Designing a minibinder against an Mth938-like domain-containing protein

Target sequence: MLRPGDLTRLGDRAPIASYGGGGFRIGQTRHDGSILILAGGVYAWPSPDIETGCAAIIERIRAREPADFFLLGTGATQIFPTAAVREAFELAGLGIEPMATSSACRTYNILLAEQRHFAAGLIAI

Starting binder sequence: DEYRVDRDDPEIRAELRERAIRYYKRMRKLLKSPDGDSEKRRRKIRRYRRRFVIFADVAADPEFDALLAELRALERRQ

Predicted complex (target, then binder):
């Protein structure tokens, strides 16, 4: 289970240059595995499962890393989170936008350039 | 099999435009519905409006200004 205080910080938020091979290149640095991108930076997401992790992610965002919505890159194809996960995000005033990780990377770069307040979870492919 | 992310990818802007249109249609449908003023309905309207505004801004399509004005007029009739 994801614990908010136990996230390993990988670096600063920056445009995603590439994805694939089980990871992401953010700026000039490669990060292997799935990642969470929160107000405080880029963090490792070692057990990348929104169904089991959503409560902890919501808690961290609400407590100290505020955002307007959560962008979820679901891997090779878009996967719709369960109604329970969607309800949890809605009740927190946050909302969740699922899409394939390829689309999520591109969307992330656009939202970052527009200086939007958002968080993201990107499952590696 | 590493894939570069292109800053000027028209395919993603088209995808985001389509998402904005879907949120507009969902919101419009709820605002025109004869249903009562339930809390669940109000939450959906707020969610759809927020998503529409975000993705419309990213798509940068001036047609969305007219759609936003329509939604605001419908909200005033509530």
């Amino acid at each position: 289970m994801l614990r908010p205080g136990d996230l390993t910080r990988l670096g600063d938020r920056a445009p995603i240059a590439s994805y694939g091979g089980g990871g992401f290149r953010i700026g000039q640095t490669r990060h292997d595995g799935s990642i969470l991108i929160l107000a405080g930076g880029v963090y490792a997401w070692p057990s990348p499962d929104i169904e089991t992790g959503c409560a902890a992610i919501i808690e961290r965002i609400r407590a100290r890393e505020p955002a307007d919505f959560f962008l979820l890159g679901t891997g090779a194809t878009q996967i719709f989170p369960t109604a329970a996960v969607r309800e949890a995000f809605e009740l927190a005033g946050l909302g969740i936008e699922p899409m394939a990780t390829s689309s999520a990377c591109r969307t992330y770069n656009i939202l970052l350039a527009e200086q939007r307040h958002f968080a993201a979870g990107l499952i590696a492919i | 099999d590493e894939y570069r992310v292109d800053r000027d990818d028209p395919e993603i802007r088209a995808e985001l435009r389509e998402r904005a249109i879907r949120y507009y249609k969902r919101m419009r449908k709820l605002l025109k519905s004869p249903d009562g003023d339930s809390e669940k309905r109000r939450r959906k309207i707020r969610r759809y409006r927020r998503r529409f505004v975000i993705f419309a801004d990213v798509a940068a399509d001036p047609e969305f200004d007219a759609l936003l004005a329509e939604l605001r007029a419908l909200e005033r009739r509530q």

The target was an Mth938-like domain-containing protein from Hyphomicrobiales, or possibly one domain of it. The 78-residue binder began with a short strand that paired with the backbone of target Ala17 and Tyr19. Its first helix ran past target Ser103, Arg106 and Ile110 toward Glu97, and its second lay across target Glu90, Asp68, Phe69 and Arg116. All structures and effects here were computed, and none was measured in a laboratory. Each candidate was compared with the parent sequence, meaning the best design up to that point.

L16K, in the first helix, came out behind in the prediction. Binder Leu16 had only grazed target Thr107 and Ile110, and lysine found no lasting partner. Even a lightly engaged position may be a poor place for a charge when it faces a largely nonpolar surface.

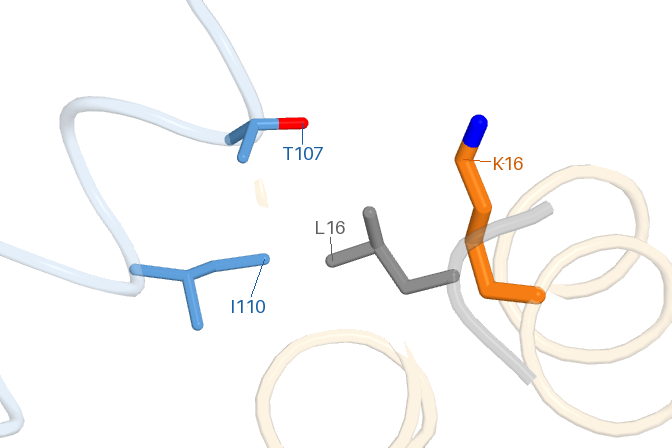
L16K beside target Thr107 and Ile110, with the old side chain in gray, the new one in orange and target residues in blue. Each close-up shows one of several predicted models, with close polar atoms joined by dashes; some don't hold up in repeat predictions, and the text doesn't count them.

R43Q, in the second helix, left predicted binding about the same. Binder Arg43 had formed salt bridges with target Glu87 and Glu90, whereas glutamine made no consistent contact. Those bridges apparently added little, as is common when charges are exposed to water.

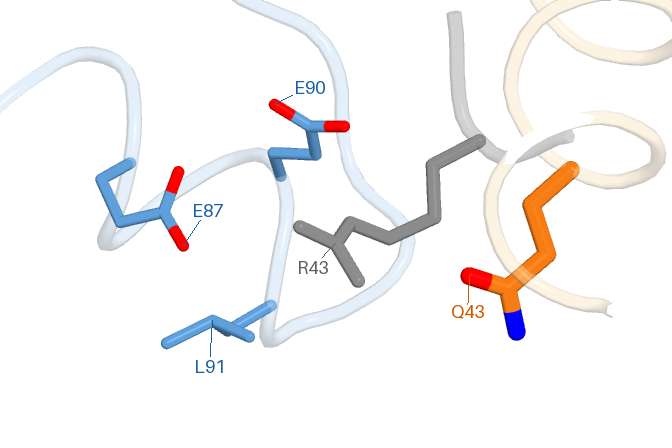
R43Q with target Glu87, Glu90 and Leu91.

The strand mutation E2L also came out level with the parent sequence. Binder Glu2 gave up a hydrogen bond to target Ser18 and salt bridges with Arg25 and Arg30, while leucine rested against target Gly20. The starting design remained the parent sequence.

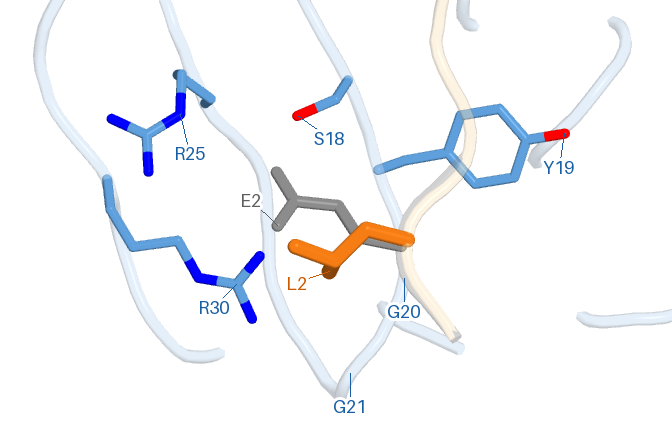
E2L among target Ser18, Gly20, Arg25 and Arg30.

I54T, in the second helix, was predicted to improve binding. Isoleucine had leaned on target Phe69, and the smaller, more polar threonine lay against target Arg116. Elsewhere, binder Arg22 gained a salt bridge with target Glu97 and binder Tyr48 a hydrogen bond to target Glu90, while binder Arg51 changed partners. The benefit may have come from this wider resettling. I54T was carried forward.

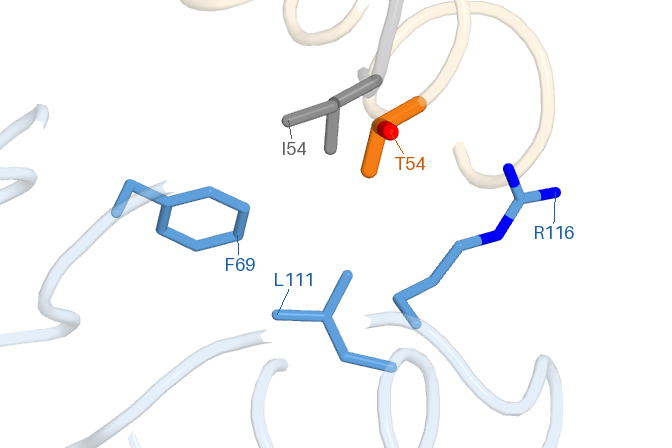
I54T with target Phe69, Leu111 and Arg116.

At the next position, F55H came out far behind. Binder Phe55 had packed against target Phe69 and Glu97, but with histidine the binder could not be placed reliably. There were thus no new contacts to interpret, though the smaller, polar ring was probably a poor partner for target Phe69.

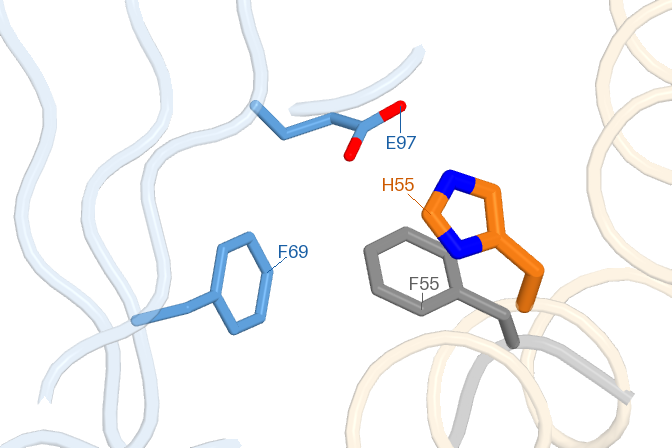
F55H with target Phe69 and Glu97.

E15Y, in the first helix, was predicted to impair binding severely. A hydrogen bond to target Ser103 gave way to packing against target Met99, and binder Arg19 lost its hold on target Pro98 and Met99. The bulky ring may have displaced that arginine.

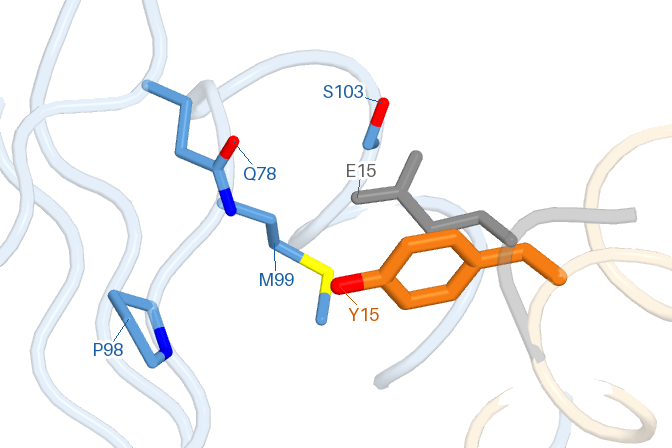
E15Y near target Gln78, Pro98, Met99 and Ser103.

A candidate combining Y3T, D9W and F55Y fell far behind in the prediction. Binder Tyr3 had paired with and packed against target Tyr19, Asp9 in the binder's loop had formed a salt bridge with target Arg106, and Phe55 had covered target Phe69 and Glu97. With these separate regions altered together, no trustworthy pose emerged, and no single mutation could be blamed.

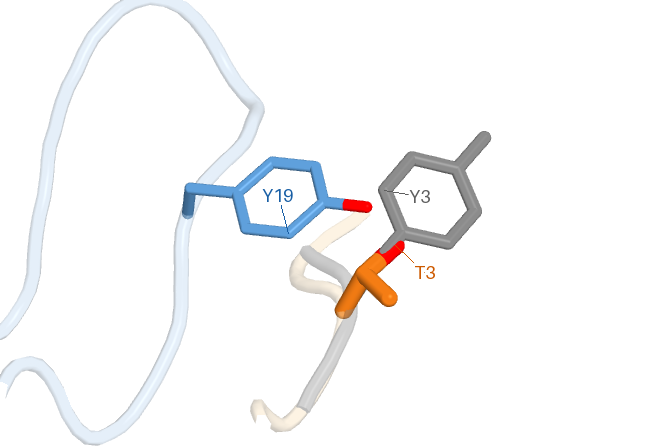
Y3T with target Tyr19.

Y23F, F55L and D57N together were predicted to impair binding greatly. Without its hydroxyl, binder residue 23 lost its hydrogen bond and packing with target Glu97. Binder Leu55 still touched that glutamate but no longer target Phe69, and binder Asn57 replaced a salt bridge to target Arg116 with a backbone hydrogen bond. The whole binder shifted, so mutations that looked conservative added up to a different fit.

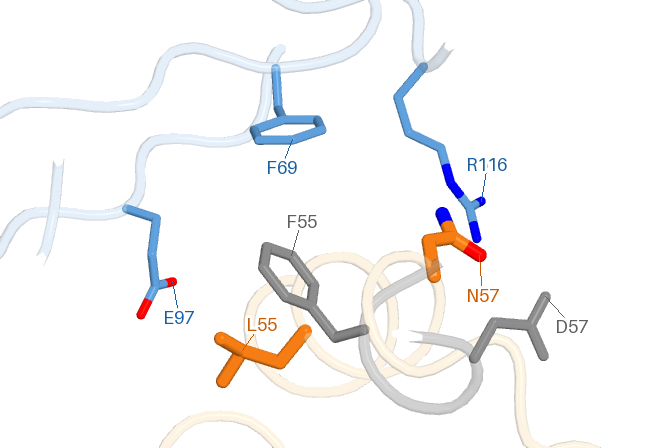
F55L and D57N with target Phe69, Glu97 and Arg116.

With R19Y, K44Q and R50M, the design came out far behind. Binder Tyr19 kept the contacts with target Pro98 and Met99 but could not form arginine's salt bridge with Glu97. Binder Met50 likewise kept the packing against target Asp68 without the charge pairing, and position 44 only brushed target Glu90 before and after. Binder Arg51 also let go of Asp68. Removing so much positive charge opposite an acidic surface was a plausible cause.

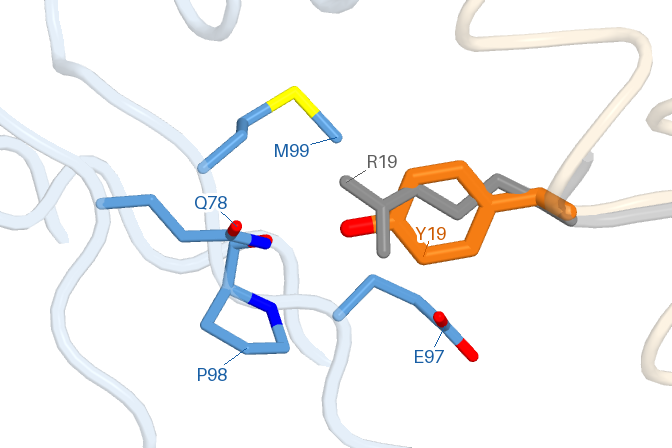
R19Y with target Gln78, Glu97, Pro98 and Met99.

R19G, R22P and R51V sharply impaired predicted binding. Binder positions 19 and 22 both lost salt bridges with target Glu97, and Val51 traded arginine's polar contacts with target Asp68 and Gly93 for packing against Phe69. Glycine and proline also tend to destabilize helices, so the first helix itself may have suffered.

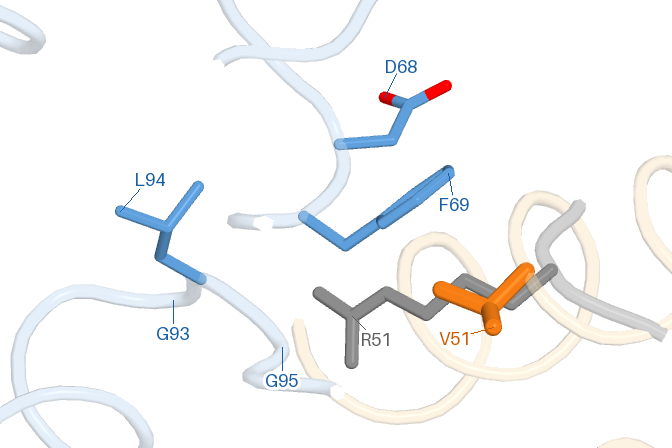
R51V near target Asp68, Phe69 and Gly93.

V5N, just beyond the binder's strand, came out behind in the prediction. Valine had nestled among target Ile16, Ala17, Tyr19, Cys105 and Arg106, with a backbone hydrogen bond to Ala17. Asparagine touched target Asn109 instead, and the backbone pairing of binder Asp1 with target Gly21 disappeared. A polar amide probably suited this largely hydrophobic pocket poorly.

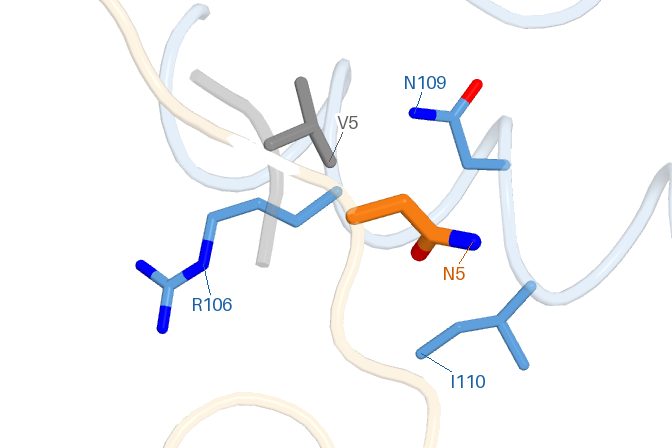
V5N with target Arg106, Asn109 and Ile110, the old binder overlaid on the new pose.

Y23Q, in the first helix, put the design far behind in the prediction. Tyrosine had both packed against target Glu97 and hydrogen-bonded to it, whereas glutamine scarcely reached it. Binder Arg22 also lost its salt bridge there. The long, rigid side chain seemed to matter for delivering a donor to this carboxylate.

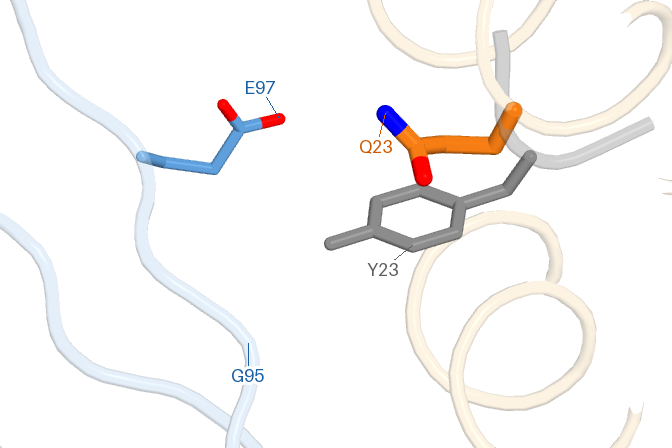
Y23Q with target Gly95 and Glu97.

E2A made no appreciable difference to predicted binding and was not kept. Alanine dropped the contacts with target Ser18, Arg25 and Arg30 and only skimmed Tyr19 and Gly20. Together with E2L, this suggested that the glutamate side chain was dispensable.

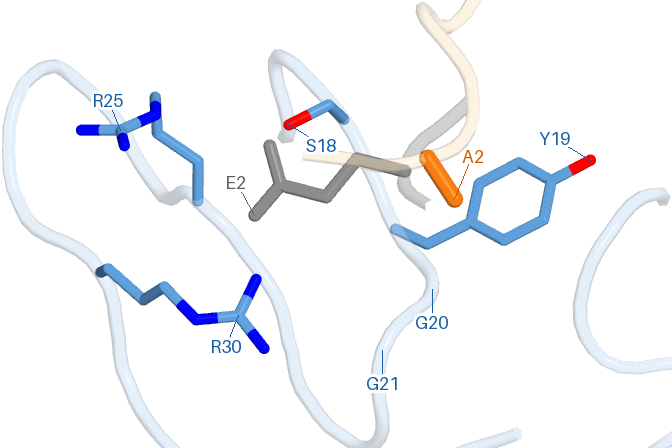
E2A among target Ser18, Tyr19, Gly20, Arg25 and Arg30.

K40N, R43A and R47A, all in the second helix, came out ahead in the prediction. In the parent sequence, Lys40 and Arg43 had no persistent target contact, while their replacements both settled against target Leu91. Binder Ala47 lay on target Gly93 as arginine had. In the first helix, Ile12 and Arg13 gained packing with target Thr107 and Ile110, respectively, although some polar contacts were lost. Shorter side chains may have allowed a closer fit, but the credit belonged to the group, and all three were carried forward.

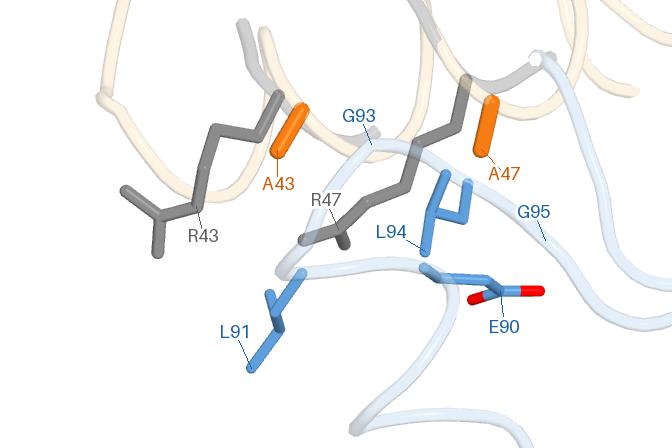
R47A and R43A near target Glu90, Leu91 and Gly93, the old binder overlaid on the new pose.

E2R, L16H and V58L were predicted to impair binding substantially. Binder Arg2 put a positive charge beside target Arg30, where glutamate had formed a salt bridge. Binder His16 added a hydrogen bond to the packing at target Thr107, and binder residue 58 moved from target Glu114 to Leu111. Binder Ile12 and Arg13 lost touch with target Ile110. Either charge repulsion or disturbed helix packing could have contributed.

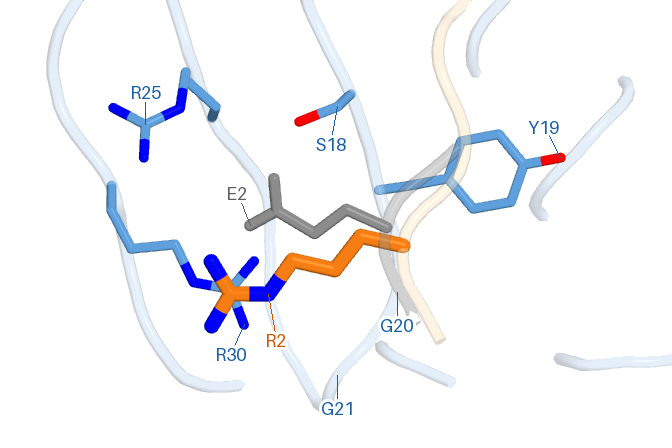
E2R among target Ser18, Arg25 and Arg30.

R51L, in the second helix, came out about even in the prediction and was not adopted. Leucine preserved the packing against target Phe69 and Gly95 while losing a hydrogen bond to the Ile96 backbone and a salt bridge with Glu97. In this parent sequence, arginine's hydrocarbon stem may have supplied most of its value.

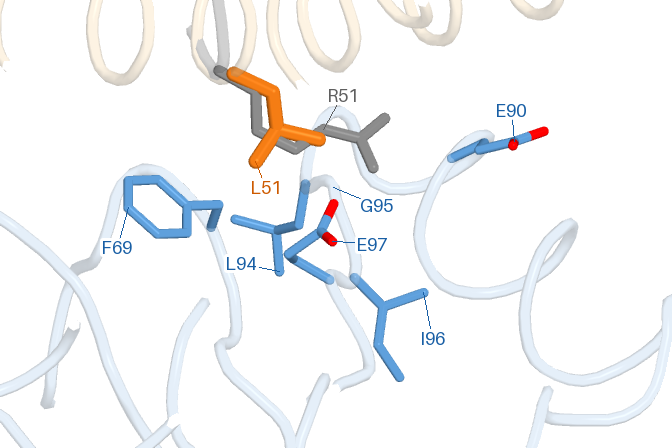
R51L with target Phe69, Gly95, Ile96 and Glu97.

The best design overall carried K40N, R43A, R47A and I54T. It came out far ahead of the starting design in the prediction, with a confidently modelled interface.

Final binder sequence: DEYRVDRDDPEIRAELRERAIRYYKRMRKLLKSPDGDSENRRAKIRAYRRRFVTFADVAADPEFDALLAELRALERRQ

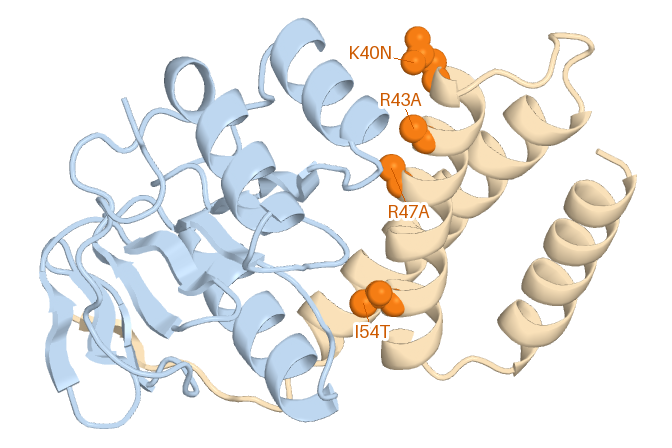
The final complex, with the target in pale blue, the binder in pale orange and side chains that differ from the start as orange spheres.

The predictions favored a binder whose opening residues paired with the target backbone from Ala17 to Gly21, with nonpolar Val5 filling the adjoining pocket. They favored binder Phe55 against target Phe69 and binder Tyr23 reaching target Glu97, where single polar replacements were very costly. Binder Arg19 and Arg50, facing target Glu97 and Asp68, also looked useful, although that evidence came only from combined mutations. Along the second helix, the preference was for threonine at 54 and, as a group, short side chains at 40, 43 and 47.

Salt bridges at binder positions 2, 43 and 51 could each be given up with little predicted change. The predictions argued against lysine at binder position 16, a bulky ring at 15 and a polar amide at 5, and, less directly, against helix-breaking residues in the first helix or a positive charge beside target Arg30.